Scientist: The surface this antibody Fv covers is mostly helical, with charged and polar side chains around a few nonpolar ones. It belongs to a YdhG-like domain-containing protein.

Target: MFQDSTIRKSLDQYIQRRILEIPTEIKQTFPAIKQIWKCKDESDFLYGYYVGKIEEGALHYLLKATRASAGGYVDTFEIRGIIETHKRDLQEAIKSAIN

Starting binder: VH: EVQLVESGGGLVQPGGSLRLSCAASGFKFRNYELNWVRQAPGKGLEWVGEIDLSAYGGTTHYAESVKGRFTISRDDSKNSLYLQMNSLKTEDTAVYYCARTDYEFDDNDRLHPGLDPWGQGTTVTVSS VL: DIVMTQTPLSLSVTPGQPASISCKSSQSLLGSLGNTNLNWVLQKPGQSPQRLIYEHSNRFSGVPDRFSGSGSGTDFTLKISRVEAEDVGVYYCMQLLEPYTFGQGTKLEIK

In silico complex, binder last:
């Protein structure tokens, strides 16, 4: 867990914002993409895809925000932990867009 | 519509107890920090305390004036925030608001906290 | 606790004239993410408070552009370029470093 609760709170809200964008993004792009990237289970594919995308976005956000901080470093396990607290929301966003 | 509605206010004697409720609707309650803020008659706003997401242990923080006497809790299954007030004093007489911590993105995708929405408040009177 | 000090505590303004409210914090409001943790809040008569300004200078959605904020470090200012009748109420500065605290409030009236 991040020592600075402001950092954890900011990442939490950043991740929530990215999840809210998922249904629109899937509806606009996934029909074309699934003709190229064949997958057995669309929900699992998109879950993995968006976890990876959100993790990279969150890492970039945090590195940009903390570059002036002395002694700061980023623990990707903590970012993944925050993403996991939103697993239900992430699964719901994906499911609403593919069904 | 995003809404917060307080209830449970009333008249109570010094040394008594009272429990306030705040019912939330229109947003995913489990994903937000919640606050209590009070306003004594003819006075300014005073933050009472906050509660974090249950996913992070539901950690609470309190203003020094209420620490040890007031307890904030939440029940995400009922979309409800609570304030248990014990050992009440006449100085606790106020309108009590609940408020959500919400975040705005700026043009650089940075997040900025603020209290929105606020409820309409519930009145607590502590008097002999 | 961070003490927030507002001046003046009361203002009477002729409609159409500017108004200015000062807020000082007892310590820097600069956060670890480089943000400044200051909001301005308005409570109109008989209403619940509503947010106006975040990060000392940015308007929340729906706030008229006659409201502007400025400042840095510990000194902050809220300005209304042309006061209207609907602007009456009590204005609070609020710091959002924990624990949160408010200024004493500035009552704005139309004369």
């Amino acid at each position: 867990m991040f020592q600075d609760s402001t950092i954890r709170k900011s990442l939490d809200q950043y991740i929530q914002r990215r999840i809210l964008e998922i249904p629109t993004e899937i509806k606009q792009t996934f029909p074309a993409i699934k003709q190229i990237w064949k997958c057995k289970d669309e929900s699992d594919f998109l879950y993995g895809y968006y976890v990876g995308k959100i993790e990279e976005g969150a890492l970039h956000y945090l590195l940009k925000a903390t570059r002036a901080s002395a002694g700061g470093y980023v623990d990707t396990f903590e970012i993944r932990g925050i993403i996991e607290t939103h697993k239900r929301d992430l699964q719901e966003a994906i499911k609403s867009a593919i069904n | 519509e995003v809404q917060l509605v307080e209830s449970g206010g009333g008249l109570v004697q010094p040394g008594g107890s009272l429990r306030l409720s705040c019912a939330a609707s229109g947003f995913k309650f489990r994903n937000y920090e919640l606050n209590w803020v009070r306003q004594a008659p003819g006075k300014g706003l005073e933050w009472v305390g906050e509660i974090d997401l249950s996913a992070y242990g539901g950690t609470t923080h309190y203003a020094e004036s209420v620490k040890g006497r007031f307890t904030i809790s939440r029940d995400d299954s009922k979309n409800s925030l609570y304030l248990q007030m014990n050992s009440l004093k006449t100085e606790d007489t106020a309108v009590y608001y609940c408020a959500r911590t919400d975040y705005e993105f700026d043009d650089n995708d940075r997040l900025h906290p603020g209290l929105d929405p606020w409820g309409q408040g519930t009145t607590v009177t502590v008097s002999s | 606790d961070i003490v927030m000090t507002q001046t003046p505590l009361s203002l009477s303004v002729t409609p159409g004239q500017p108004a200015s409210i000062s807020c000082k914090s007892s310590q820097s409001l600069l956060g670890s993410l480089g943000n400044t943790n200051l909001n301005w809040v308005l409570q109109k008569p008989g209403q619940s408070p509503q947010r106006l300004i975040y990060e000392h200078s940015n308007r929340f959605s729906g706030v008229p552009d006659r409201f502007s904020g400025s400042g840095s470090g510990t000194d902050f200012t809220l300005k209304i370029s042309r006061v209207e009748a609907e602007d009456v109420g009590v204005y609070y500065c609020m710091q959002l470093l924990e624990p949160y605290t408010f200024g004493q409030g500035t009552k704005l009236e139309i004369k």

Numbering runs sequentially along each chain, with HC and LC marking the binder's heavy and light chains. How does the binder sit?

Colleague: Every structure and binding effect here is computed, and none is measured. The HC loops lie along the target helix bearing Arg8, Lys9, Gln13 and Arg17, and reach across to target Asp89. The first LC loop covers target Asp4, Thr6 and Ile7.

Scientist: The first trial is HC D109S, in CDR-H3. What happens?

Colleague: Predicted affinity falls steeply. HC Asp109 only grazes target Tyr61, yet with serine the binder cannot be placed reliably. So faint a contact does not explain the loss, though the aspartate may help shape the loop.

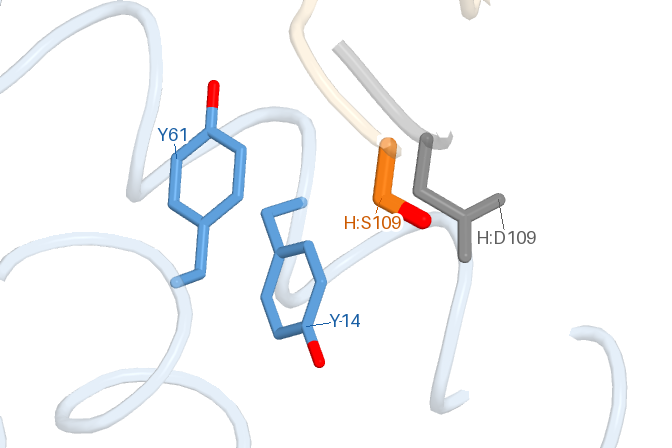
HC D109S laid onto the earlier pose near target Tyr14 and Tyr61, with the old side chain gray, the new one orange and target residues blue. Here and below, any dashes link polar atoms that lie close in one sampled model; the description keeps to bonds found in a majority of the models.

Scientist: What about HC R30Y, in CDR-H1?

Colleague: Computed binding goes up, and this becomes the running best. The arginine forms a salt bridge with target Asp89 but lies against the similarly charged target Arg88. Tyrosine rests against both and hydrogen-bonds to Asp89, so relief from repulsion is a plausible reason. HC Asn31 also gains hydrogen bonds to target Gln16 and His86, while HC Tyr56 loses its contact with target Met1 and its hydrogen bond to target Thr85.

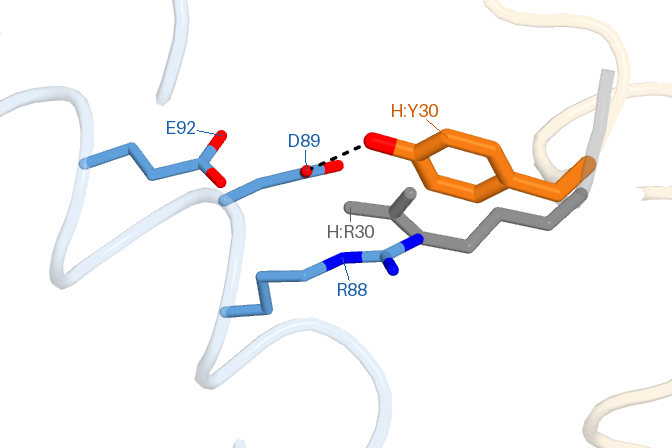
HC R30Y beside target Arg88, Asp89 and Glu92.

Scientist: With that change carried forward, how does HC Y103I in CDR-H3 fare?

Colleague: It is predicted to weaken binding greatly. The tyrosine lies against target Gln13, whereas the isoleucine variant has no trustworthy bound arrangement. A flat ring may cover the glutamine in a way that a branched side chain cannot.

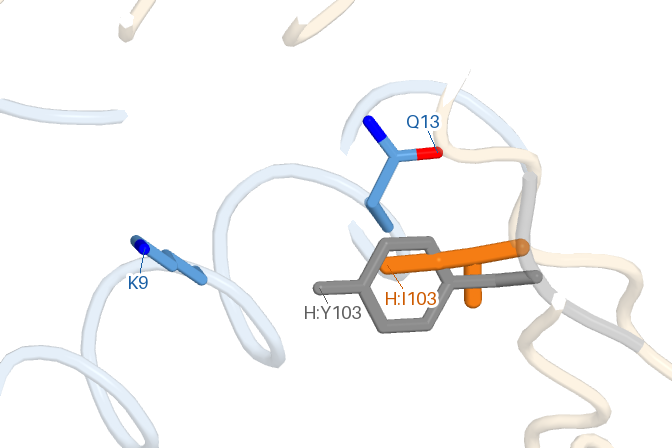
HC Y103I overlaid on the earlier pose, with target Lys9 and Gln13.

Scientist: And HC F105Y, in the same loop?

Colleague: Computed binding goes down sharply. The phenylalanine nestles against target Tyr14 and Arg17, and with tyrosine the binder's placement becomes uncertain. The only addition is a hydroxyl, which may lack room or a hydrogen-bonding partner there.

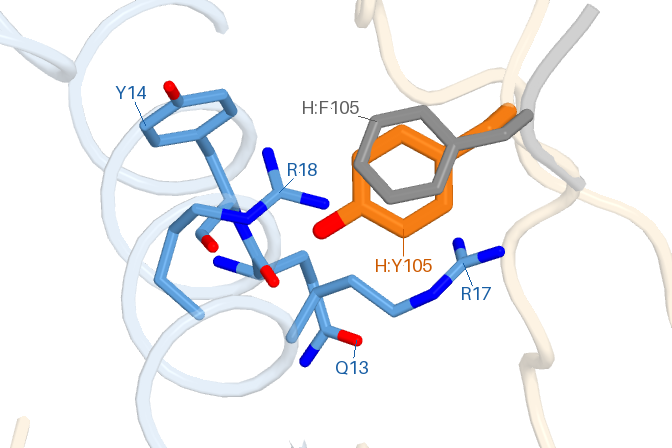
HC F105Y on the earlier pose, among target Gln13, Tyr14, Arg17 and Arg18.

Scientist: What does LC L33N do in CDR-L1?

Colleague: Predicted affinity falls a long way. Leucine touches target Thr6 in the running best, while asparagine gives no dependable model of the complex. The two are similar in size, which suggests that this spot favors a nonpolar surface over an amide.

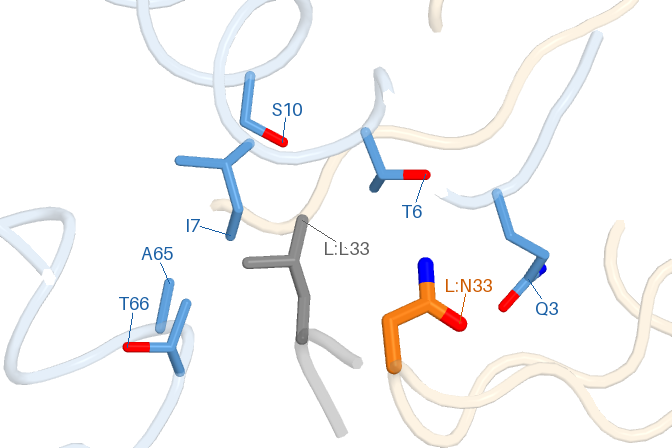
LC L33N with nearby target residues, including Thr6, Ile7 and Ser10.

Scientist: How about HC Y56F, in CDR-H2?

Colleague: That change is predicted to weaken binding severely. The tyrosine sits against target Arg8, Asp12 and Thr85 and hydrogen-bonds to Asp12. Phenylalanine keeps the ring without the hydroxyl, and no convincing pose emerges. The bond to Asp12 is probably an important anchor.

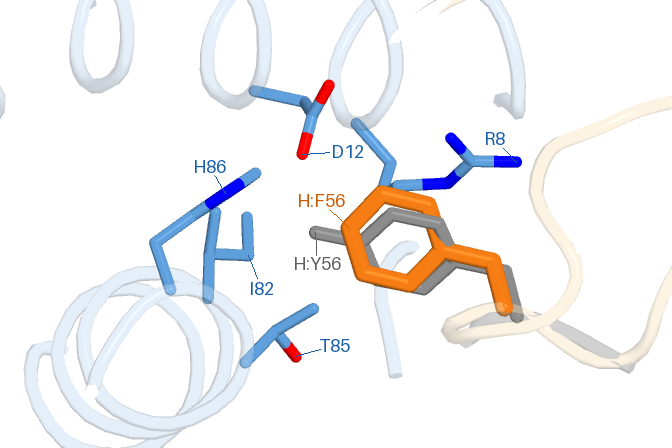
HC Y56F superimposed on the earlier pose, near target Arg8, Asp12 and Thr85.

Scientist: What comes of LC H56V, in CDR-L2?

Colleague: Predicted affinity rises, so LC Val56 joins HC Tyr30 in the running best. Neither histidine nor valine makes a lasting contact with the target. Elsewhere, HC Tyr103 gains a backbone hydrogen bond to target Arg17, and HC Tyr30 stops resting on target Arg88. The benefit is presumably indirect, perhaps through the way neighboring loops settle.

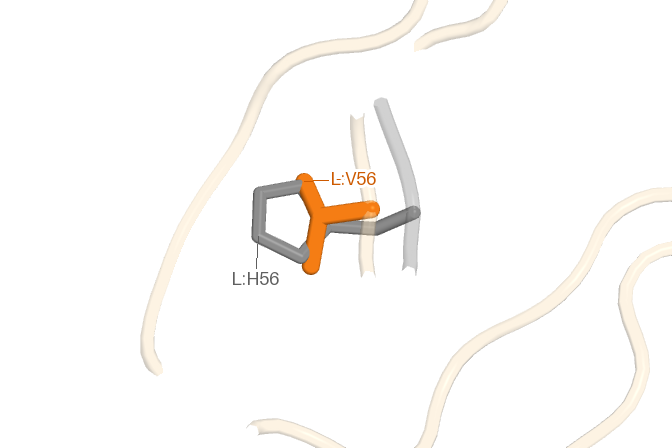
LC H56V, with no target residue near enough to draw.

Scientist: On that background, what about HC N31L in CDR-H1?

Colleague: There is a large fall in computed binding. The asparagine lies against target Gln16, hydrogen-bonds to target Gln16, His86 and Asp89, and makes backbone hydrogen bonds to target Gln13 and Gln16. With leucine, the pose is unresolved. Its side chain can neither donate nor accept a hydrogen bond, so it likely breaks up this polar network.

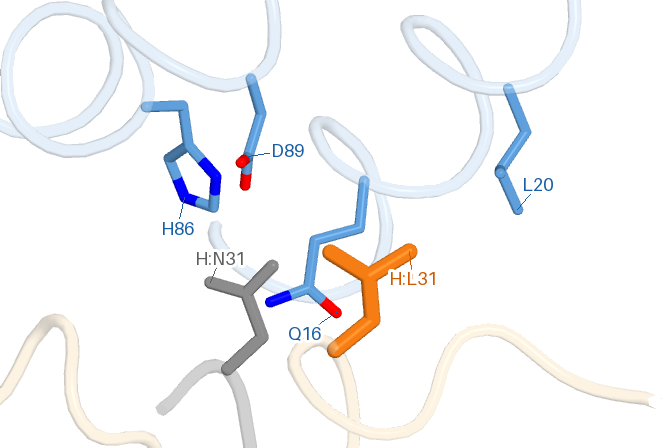
HC N31L amid target Gln16, Leu20, His86 and Asp89.

Scientist: Back in CDR-L1, how does LC L33F turn out?

Colleague: Predicted affinity falls far below the running best. Leucine touches target Thr6 and Ile7, and phenylalanine extends that reach to target Ser10, Ala65 and Thr66. HC Asp109 gains a salt bridge with target Lys64, while HC Asn31 loses its backbone hydrogen bond to target Gln13. The bulkier ring may nudge the binder out of its preferred position, although the contacts alone do not account for so large a drop.

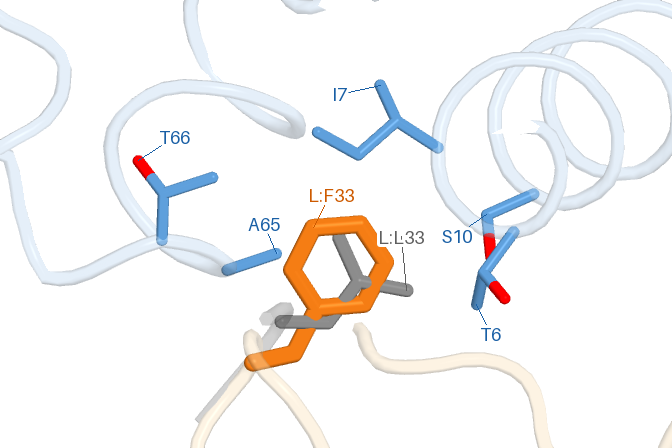
LC L33F against target Thr6, Ile7, Ser10, Ala65 and Thr66.

Scientist: And LC L30V, in that same loop?

Colleague: Computed binding stays about level, so the change is not kept. Neither leucine nor valine engages the target consistently, which may be why the swap is tolerated. HC Leu111 gains a backbone hydrogen bond to target Tyr61, without evident benefit.

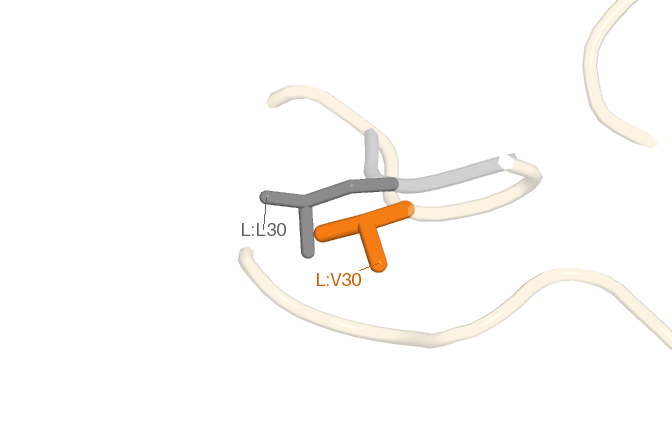
LC L30V, with no target residue within drawing range.

Scientist: What about its neighbor, LC G31N?

Colleague: This is predicted to strengthen binding, and it enters the running best. Glycine has no stable target contact, whereas asparagine reaches target Thr6. HC Arg110 also gains a hydrogen bond to the backbone of target Ala65, and HC Leu111 a backbone hydrogen bond to target Tyr61. The added side chain may help both by touching the helix and by making the loop less flexible.

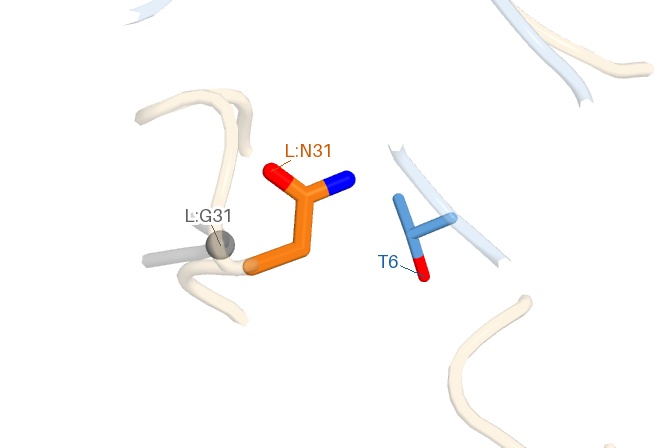
LC G31N next to target Thr6.

Scientist: Returning to CDR-H3, what does HC Y103H do?

Colleague: Predicted affinity is essentially unchanged, and tyrosine stays. Histidine keeps both the contact with target Gln13 and the backbone hydrogen bond to target Arg17, which supports the idea that a flat ring matters here. Meanwhile, HC Lys28 gains a salt bridge with target Glu92, and HC Arg110 loses its bond to target Ala65.

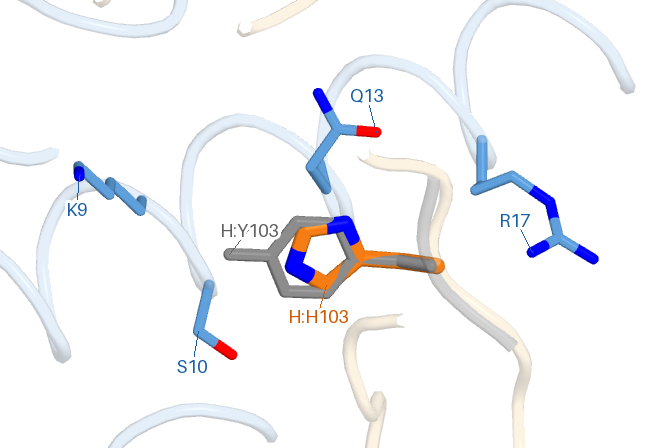
HC Y103H beside target Lys9, Ser10, Gln13 and Arg17.

Scientist: And HC Y103E, at the same position?

Colleague: Computed binding goes down drastically. Tyrosine engages target Gln13 and Arg17, but the glutamate variant is too uncertainly placed to assign contacts. Even with target Lys9 and Arg17 nearby, a negative charge appears to be no substitute for the ring.

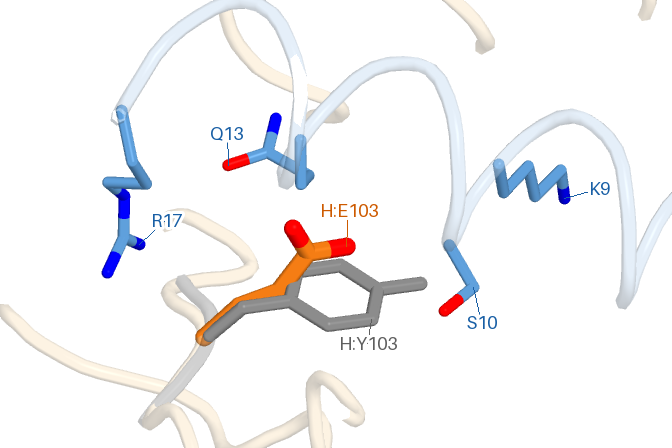
HC Y103E set onto the earlier pose, near target Lys9, Gln13 and Arg17.

Scientist: How does HC F105Q compare with the running best?

Colleague: It is predicted to weaken binding. Phenylalanine fits against target Tyr14 and Arg17, while glutamine only brushes target Arg17 and Arg18. The salt bridge from HC Asp102 to target Arg17 disappears, as do the backbone hydrogen bonds from HC Asn31 to target Gln13 and from HC Leu111 to target Tyr61. Taken with the tyrosine trial, this suggests a preference for a plain nonpolar ring.

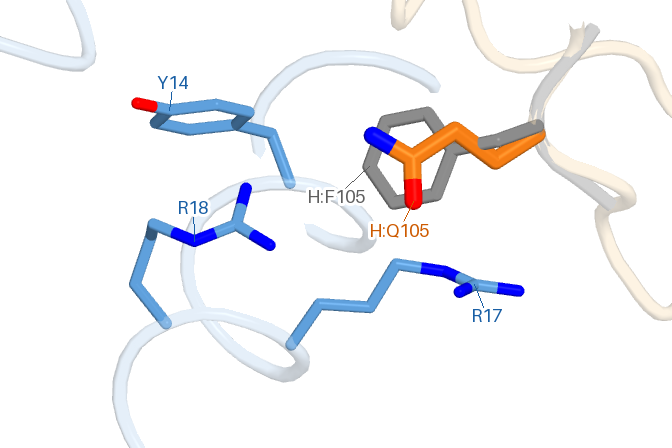
HC F105Q with target Tyr14, Arg17 and Arg18.

Scientist: What happens with HC L53F, in CDR-H2?

Colleague: Predicted affinity falls heavily. Leucine just skims target Asp12 and Gln16, whereas phenylalanine presses against Asp12. HC Tyr56 regains its hydrogen bond to target Thr85, but HC Asn31 loses its bonds to target Gln13 and His86, and HC Phe105 parts from target Tyr14. The extra bulk may pry the neighboring loops from their contacts.

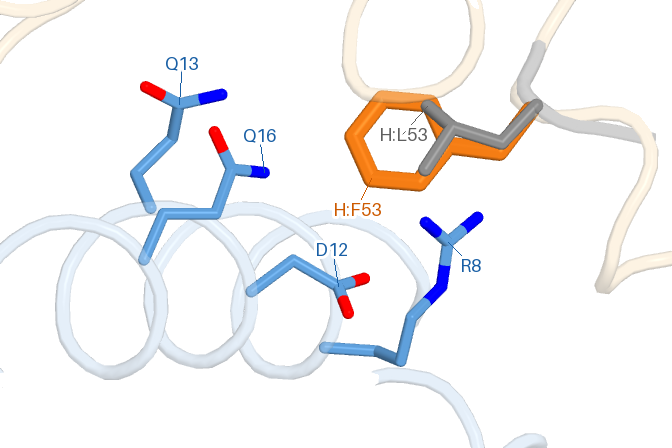
HC L53F near target Arg8, Asp12, Gln13 and Gln16.

Scientist: Which design ranks highest overall?

Colleague: The one combining HC R30Y, LC H56V and LC G31N, whose computed binding is far above that of the starting binder.

Its sequence is: VH: EVQLVESGGGLVQPGGSLRLSCAASGFKFYNYELNWVRQAPGKGLEWVGEIDLSAYGGTTHYAESVKGRFTISRDDSKNSLYLQMNSLKTEDTAVYYCARTDYEFDDNDRLHPGLDPWGQGTTVTVSS VL: DIVMTQTPLSLSVTPGQPASISCKSSQSLLNSLGNTNLNWVLQKPGQSPQRLIYEVSNRFSGVPDRFSGSGSGTDFTLKISRVEAEDVGVYYCMQLLEPYTFGQGTKLEIK

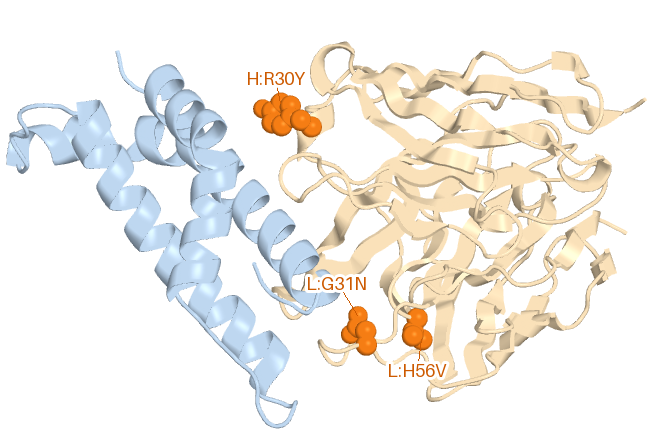
The whole final complex, with the target pale blue, the binder pale orange and the side chains that differ from the start as orange spheres.

Scientist: So what does this target want from a binder?

Colleague: The predictions favor specific rings against its helices. They point to tyrosine at HC 30 for target Asp89, tyrosine with its hydroxyl at HC 56 for target Asp12, tyrosine or histidine at HC 103 over target Gln13, and phenylalanine at HC 105 against target Tyr14 and Arg17.

They also favor HC Asn31 as the polar link to target Gln16, His86 and Asp89. In the modelled interface, HC Glu33 and Glu50 pair with target Lys9, HC Asp52 with target Arg8, and HC Asp102 with target Arg17, though no trial changes those acids. Around target Thr6 and Ile7, the preference is for a medium-sized nonpolar LC Leu33 with LC Asn31 alongside. HC Asp109 and LC Val56 are favored despite little or no direct contact.

The predictions argue against a positive charge at HC 30 beside target Arg88, extra bulk at HC 53 or LC 33, polar replacements at LC 33 or HC 105, and losing the ring at HC 103 or the hydrogen-bonding groups at HC 31 and HC 56.